# A nanobody against aspartate 1-decarboxylase, side chain by side chain

The target is bacterial aspartate 1-decarboxylase: MFRVMCKSKITGASITDKKLYYDGSIGIDKRVIELADILPGEQVHVLNVNNGERFTTYVIEEAPNSGKIILYGPAARMGEEGDELVILSYCMLSPEKCEKFKYKVARLSKQNKIFRAK

The starting nanobody is: ELQLVESGGGLVQAGGSLTVSCAASGRNLSDDAMGWSRQAPGKERELVAGILRGGITDYADSVKGRFTISRDNAKNTLYLQMNSLKPEDTAMYYCAAAPEGGLTLDLDDPNLYWGQGTQVTVSG

In silico complex, binder last:
């Protein structure tokens, strides 16, 4: 038996653009997904704080340090530029590995930065 | 229960150098987001330097090129090397760490761990 466990959570993310007529996914700044242990092509759950929508899609990478978070294709219907997202990734763990397992959290600052140094 | 203790602050002349340290106990911080903030009298606390998973670092523009953040995982200790110090660098310097599993530092996160601070005073 395996349990599906939250592996990482990105919070404080803001949609920066949407492109309905592209092949669909969520585009995320490469540095953010590397930090959150998410690979290009990996499945994520996306929760929109502003409208309550919840959907599953896959990730493509955007330029590192760009701050881009873009809804492509059908996902573009699920939010507006400026909406705040929670983005969840999961893993499958055997029951014994779940006991001490702790998910990771990347809280983004304004403009989807991983630091707010100024 | 994580505890952070800063040390190494003091009085230094302008143009001088100083290293402050932050010893961590209660949790191994080798991959956790950590950083240094400072607060001068009458000013808001500002993030000065941060170090994230994989050795990613960033600095406030005001200290870039003069300050270096590093950590020694064997000693569970965070460092800030401050060179070419200016009177404007005078502040209480605080060590910060993300909660367990936290990958980023956000000063507005109420769950951050903070030390009690170490005073750095730059004269001249």
């Amino acid at each position: 038996m395996f349990r599906v466990m939250c592996k990482s959570k990105i919070t404080g993310a803001s949609i920066t653009d949407k492109k309905l007529y592209y092949d669909g996914s969520i585009g995320i700044d490469k540095r953010v997904i590397e930090l959150a242990d998410i690979l290009p092509g990996e499945q994520v759950h996306v929760l929109n704080v502003n409208n309550g929508e919840r959907f599953t899609t896959y990730v493509i990478e955007e330029a590192p340090n760009s701050g881009k978070i873009i809804l492509y294709g059908p996902a573009a219907r699920m939010g507006e530029e400026g909406d705040e997202l929670v983005i969840l990734s999961y893993c499958m763990l055997s029951p014994e590995k779940c006991e001490k397992f702790k998910y990771k959290v990347a809280r983004l600052s304004k403009q989807n930065k991983i630091f707010r140094a100024k | 229960e994580l505890q952070l203790v800063e040390s190494g602050g003091g009085l230094v002349q302008a143009g001088g150098s100083l290293t402050v340290s932050c010893a961590a106990s209660g949790r191994n911080l080798s991959d956790d987001a950590m950083g240094w903030s400072r607060q001068a009298p009458g000013k808001e606390r500002e993030l000065v330097a941060g170090i994230l998973r994989g050795g990613i670092t960033d600095y406030a523009d005001s200290v870039k090129g003069r300050f270096t953040i590093s950590r020694d995982n064997a000693k569970n200790t965070l460092y800030l090397q401050m060179n070419s110090l200016k009177p404007e660098d005078t502040a209480m310097y605080y060590c910060a760490a993300a909660p367990e599993g936290g990958l980023t530092l956000d000063l507005d996160d109420p769950n951050l761990y903070w030390g009690q601070g170490t005073q750095v005073t730059v004269s001249g």

The site brings together a target helix carrying R31, E34 and L35, a strand running from K104 to R107, and the C-terminal loop from I114 to K118. Target L35, A106, I114 and F115 offer a hydrophobic surface, bordered by mostly basic side chains. The nanobody lays CDR3 along the strand and sets CDR2 against the helix and loop. Numbering is sequential along each chain and follows no antibody scheme.

All structures here are computed, and every change in binding is a prediction model's estimate of the interface rather than a measurement. Each mutant is built on and compared with the template, the best design up to that point.

## The strand and the hydrophobic surface beside it

The first mutant, G102Y+D109A, is predicted to bind about as well as the starting design, which remains the template. In CDR3, G102 only grazes target V105, whereas the tyrosine rests against it. The alanine gives up a marginal contact between D109 and target R107. The substitutions could be individually neutral or could cancel.

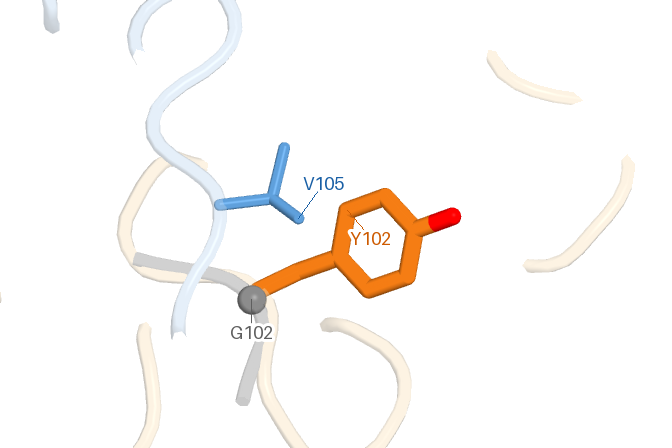
G102Y beside target V105, with the old side chain in gray, the new one in orange and the target in blue. Dashes in these pictures mark polar contacts in a single prediction; only those that persist from model to model count as bonds in the text.

L52K+Y59N is predicted to bind far worse. In the template, L52 of CDR2 lies against target L35, I114 and F115, while Y59 makes no consistent contact. The mutant cannot be placed reliably on the target. A lysine charge among three hydrophobic side chains is the likelier cause, although the pair does not isolate it.

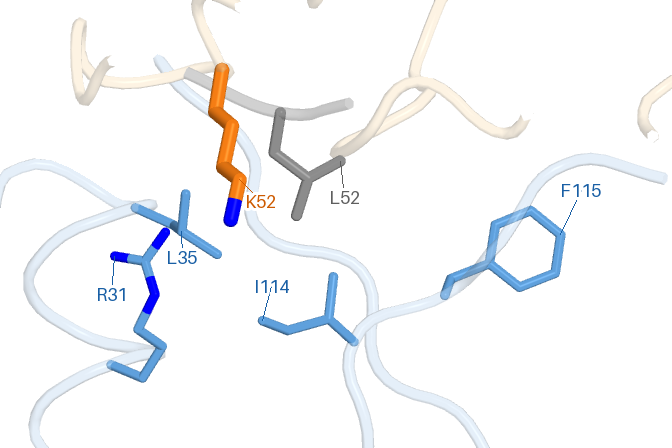
L52K with target R31, L35, I114 and F115.

With I56R+L103I, predicted binding is again much worse. Binder I56 skims target R31, and binder L103 nestles among target L35, K104, V105 and A106, making a main-chain hydrogen bond to V105. There is no dependable mutant complex to inspect. The new arginine might repel target R31, or the branched isoleucine might fit poorly in this template.

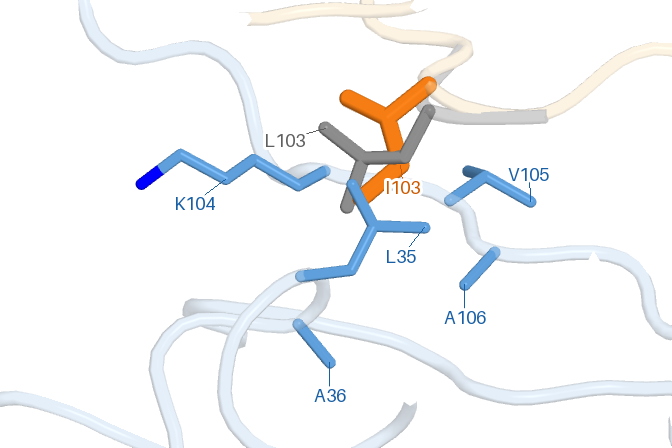
L103I among target L35, A36, K104, V105 and A106.

L103E alone is predicted to bind far worse, and its position on the target is uncertain. The leucine's surroundings are largely nonpolar, so I suspect that a carboxylate pays too much to shed its water there, even with target K104 close by.

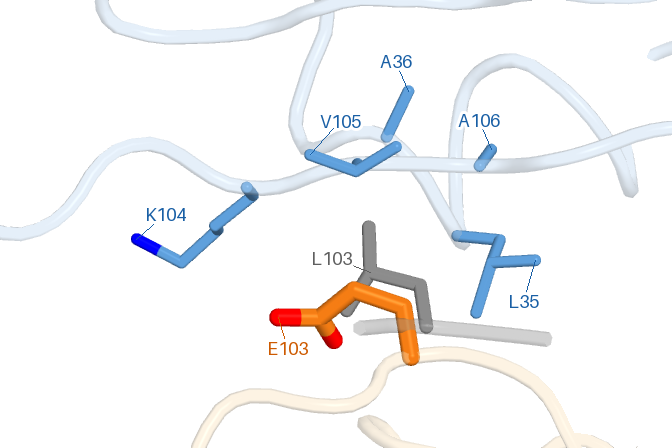
L103E with target L35, A36 and K104 to A106.

One residue along, T104E also gives much worse predicted binding. The threonine does two jobs, fitting against target A106, R107 and I114 and hydrogen-bonding to the R107 backbone. The glutamate mutant yields no trustworthy bound structure. Its side chain is longer, charged and has no hydroxyl to donate a hydrogen bond, so it plausibly does neither job.

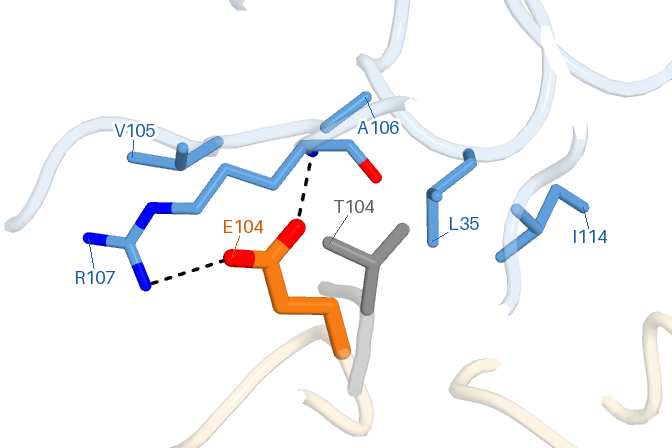
T104E with target L35, V105, A106, R107 and I114.

The shorter acid, T104D, is likewise predicted to bind far worse, with no well-defined binding mode. Length is therefore probably not the whole problem: aspartate also lacks the threonine's methyl and hydroxyl groups. The starting design is still the template.

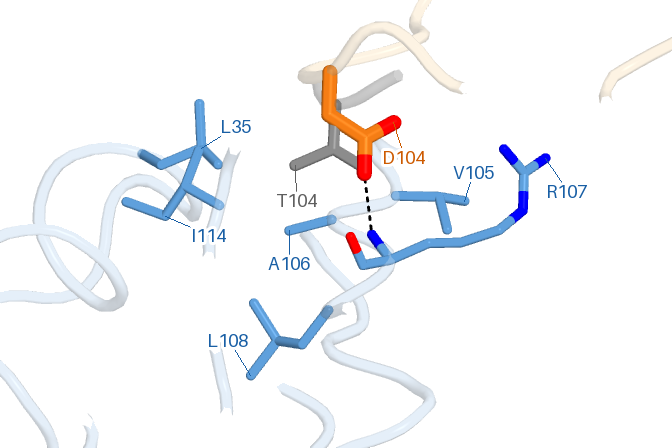
T104D near target L35, A106, R107 and I114.

G102I is predicted to bind better and becomes the template. Where glycine hardly reaches target V105, isoleucine lies across both V105 and R107, although binder D106 loses its contact with that arginine. Alternate residues of a strand point the same way, and an aliphatic side chain seems well suited to covering the valine and the arginine's hydrocarbon stem together.

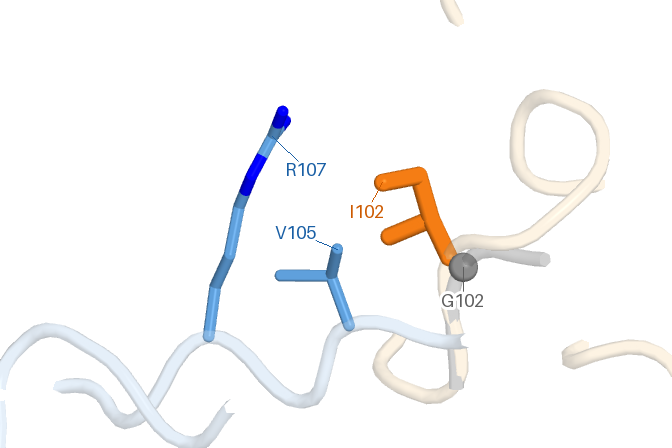
G102I beside target V105 and R107.

## The C-terminal loop and the end of the helix

For D58E+D108Q, predicted binding is far better, and both substitutions are carried forward. Binder residue 58 leans on target F115 with either acid. At binder position 108, glutamine gives up the aspartate's salt bridge to target R116 but stays against that residue, and it also reaches target K118 and hydrogen-bonds to its backbone.

The neighbouring part of CDR3 engages too. Binder L105 now meets target F115, and binder L107 contacts target A117 and forms a main-chain hydrogen bond with target R116. Binder R53 loses a salt bridge to target D37. Closer pairing of CDR3 with the C-terminal loop is a reasonable explanation for the gain, but neither substitution can take sole credit.

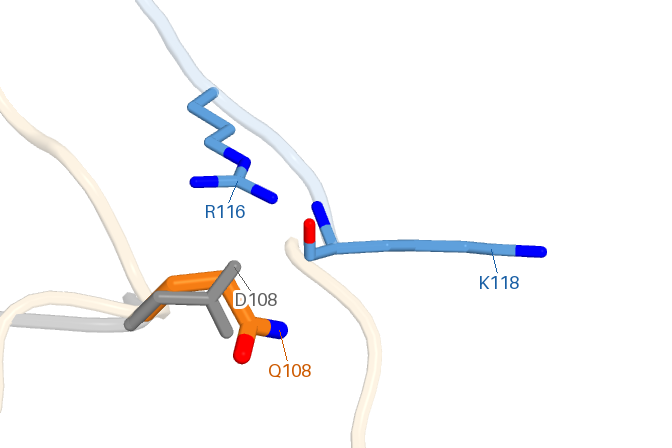
D108Q with target R116 and K118.

R53E+L103I leaves predicted binding essentially unchanged and is not kept. Binder residue 53 trades a hydrogen bond to the backbone of target L35 for packing against that leucine and a salt bridge to target K104. Binder I103 reproduces the contacts of L103, including the bond to target V105. Isoleucine can thus be accommodated here, which casts suspicion on I56R in the earlier pair, although the template has since changed.

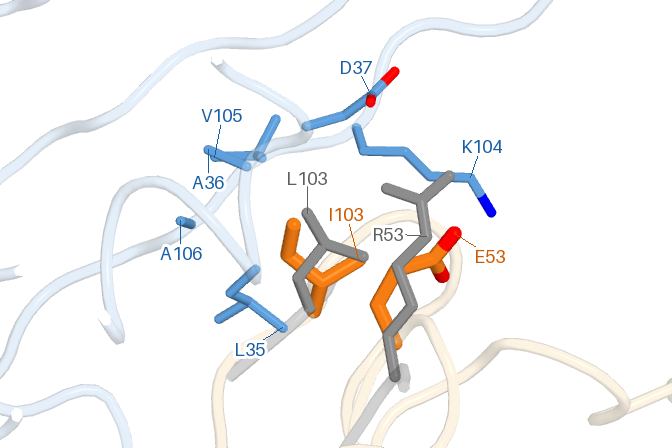
R53E and L103I with target L35 to D37 and K104 to A106.

The mutant I102L+L107I is predicted to bind better and takes over as the template. Binder L102 covers target V105 and R107 as the isoleucine does. Binder I107 keeps the main-chain bond to target R116 and extends its packing from A117 to K118, while binder Q108 stops packing against that lysine.

Elsewhere, the backbone of binder T57 gains a hydrogen bond to target R31, and binder E58 reaches target I114. Binder I56 loses its packing against target R31, and binder D106 its salt bridge to target R116. This looks like a distributed adjustment in fit that cannot be assigned to either substitution.

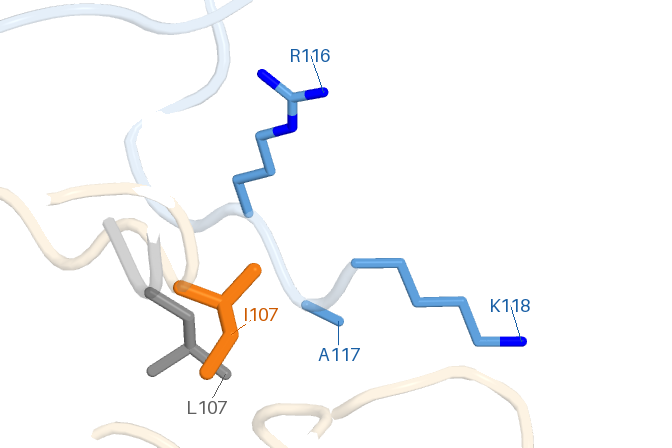
L107I alongside target R116, A117 and K118.

L103V makes little difference to predicted binding, so the template keeps leucine. Valine no longer packs against target V105 but preserves the main-chain bond to it, and it still touches target L35, K104 and A106. In CDR2, T57 and E58 lose their polar links to target R31, I56 gains contact with it, and R53 approaches the like charge of target K104. A smaller aliphatic residue apparently suffices at 103.

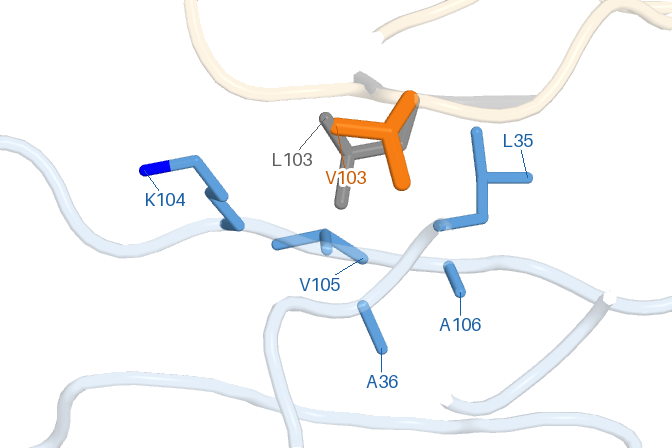
L103V among target L35, A36, K104, V105 and A106.

R53Q+Y59F is predicted to bind much as the template does and is set aside. Binder R53 hydrogen-bonds to the backbone of target E34 and L35 and lies against L35 and D37, whereas glutamine hydrogen-bonds to target K104. Either aromatic ring at binder position 59 only brushes target F115. Position 53 seems able to find different polar partners for different side chains.

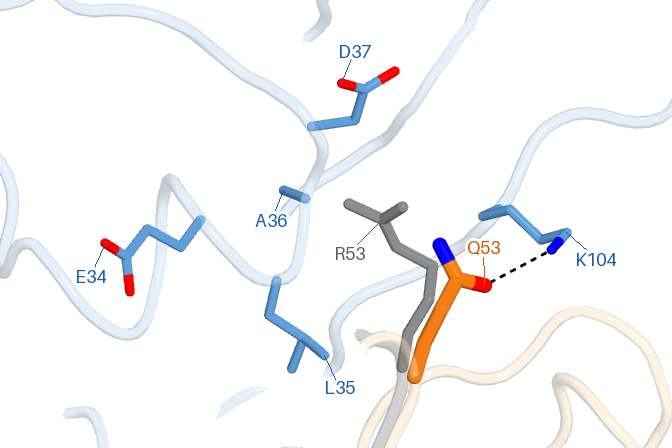
R53Q with target E34 to D37 and K104.

## CDR2 on the helix and CDR3 on the strand

Predicted binding is far worse for E58V+T104M. Valine retains the packing of binder E58 against target I114 and F115 but cannot make its salt bridge to target R31. Methionine still contacts target A106, R107 and I114, but without the threonine's hydrogen bond to the R107 backbone. Binder L105 also loses a main-chain bond to target I114, and binder T57 its bond to target R31. Packing alone seems unable to replace these polar contacts, though either substitution could be responsible.

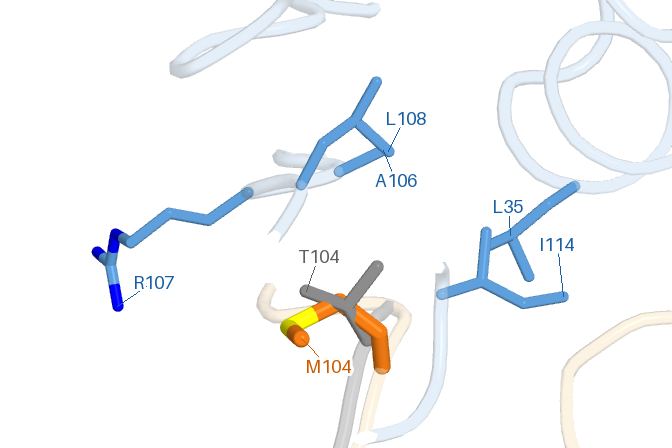
T104M with target L35, A106, R107, L108 and I114.

I56E+D109Q is also predicted to bind much worse. Binder residue 56 leaves target L35 to form a salt bridge with target R31, while binder residue 109 goes from a salt bridge with target R107 to a glancing contact. The bond from binder T57 to target R31 disappears, as does the packing of binder E58 against target I114 and of binder L103 against target A106. The new ion pair apparently fails to cover these losses, but the share of each substitution is unknown.

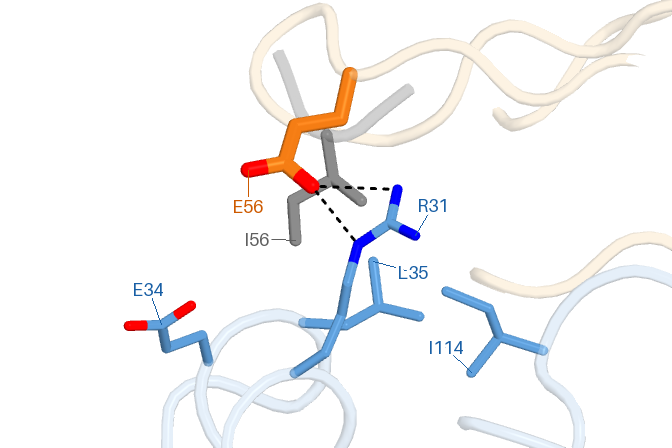
I56E near target R31, E34, L35 and I114.

On its own, L103I is predicted to bind about the same, and the template stands. Isoleucine contacts target L35, K104, V105 and A106 and keeps the main-chain bond, while binder E100 picks up a salt bridge to target K102 with no evident benefit. Together with valine, this suggests that hydrophobic character matters more than branching at 103 in this template.

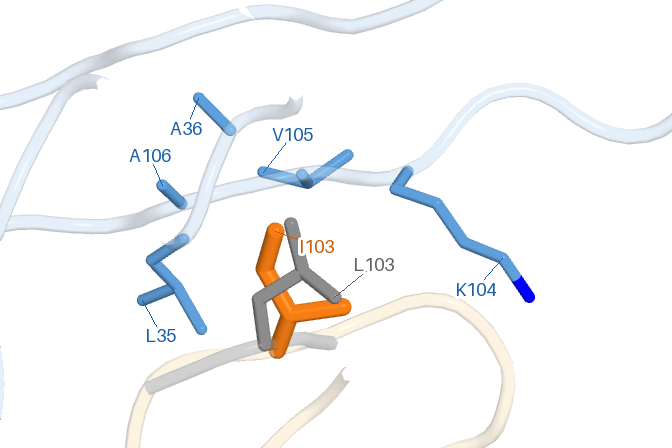
L103I with target L35, A36 and K104 to A106.

T104L+I107V is predicted to bind far worse and gives no reliable bound arrangement. In the template, binder I107 lies against target A117 and K118 and bonds to R116 through its backbone, a bond that valine could in principle retain. Leucine at 104 adds bulk beside target A106 and I114 and removes the hydroxyl. Given the other mutants at 104, I suspect the leucine, although it is not tested alone.

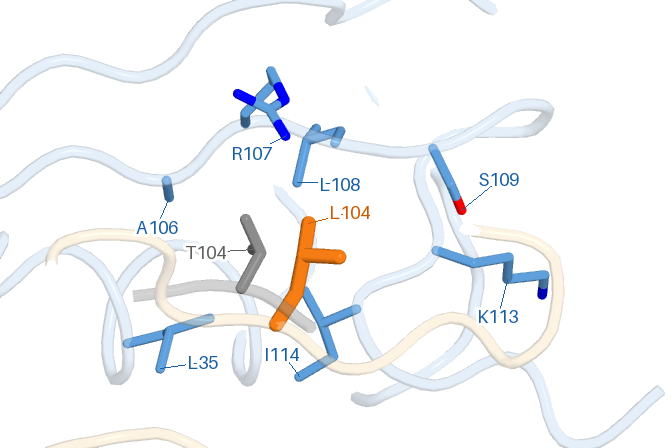
T104L with target L35, A106 to S109, K113 and I114.

T104D, now in the current template, is again predicted to bind much worse. This time there is a complex to read. Aspartate forms a salt bridge with target R107 and stays against it, but loses the hydrogen bond to its backbone and the packing against target A106 and I114. Binder E58 and Q108 also lose packing against target I114 and R116, respectively. Charge complementarity appears to be a poor exchange for the threonine's fit.

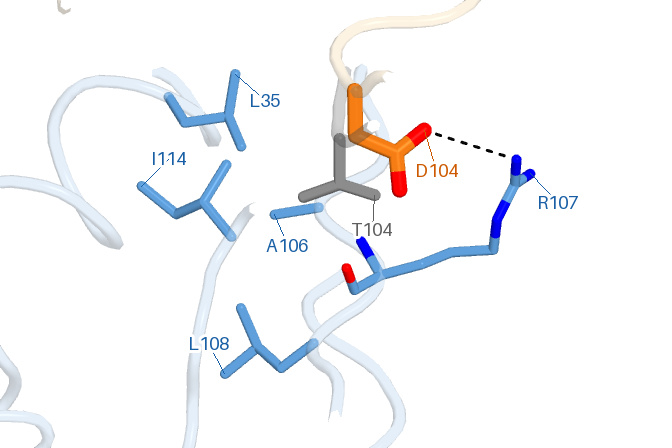
T104D with target L35, A106, R107, L108 and I114.

## The interface as a whole

The best design of the series is the I102L+L107I mutant, which differs from the start by D58E+G102L+L107I+D108Q. It is predicted to bind far better than the starting nanobody, and its interface is modelled with confidence.

Its sequence is: ELQLVESGGGLVQAGGSLTVSCAASGRNLSDDAMGWSRQAPGKERELVAGILRGGITEYADSVKGRFTISRDNAKNTLYLQMNSLKPEDTAMYYCAAAPEGLLTLDIQDPNLYWGQGTQVTVSG

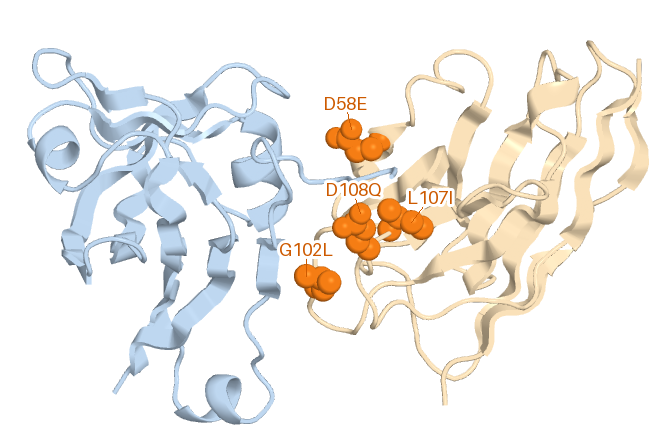
The final complex, with the target in pale blue, the binder in pale orange and the side chains that differ from the start as orange spheres.

The predictions favor a CDR3 that pairs with the target's backbone in two places: binder G101 and L103 with target V105, and binder L105 and I107 with the loop at target I114 and R116. Along the strand, they favor leucine or isoleucine at binder position 102, an aliphatic residue at 103, where leucine, isoleucine and valine serve about equally in the final template, and threonine at 104. That position looks the most demanding, probably because it needs compact packing and a hydroxyl together. Along the loop, the favored binder has I107 and Q108, each introduced with another substitution, and retains D109 opposite target R107.

In CDR2, the predictions favor keeping hydrophobic L52 and I56 against target L35, with E58 lying on target I114 and F115 and pairing with R31. Binder position 53 appears to accept a range of long polar side chains. The things to avoid are an acid at 103, an acid or a larger side chain at 104 and, on the weaker evidence of paired substitutions, a charge at 52 or 56. Despite the site's basic border, the predictions do not reward a new salt bridge that comes at the cost of packing on its hydrophobic centre.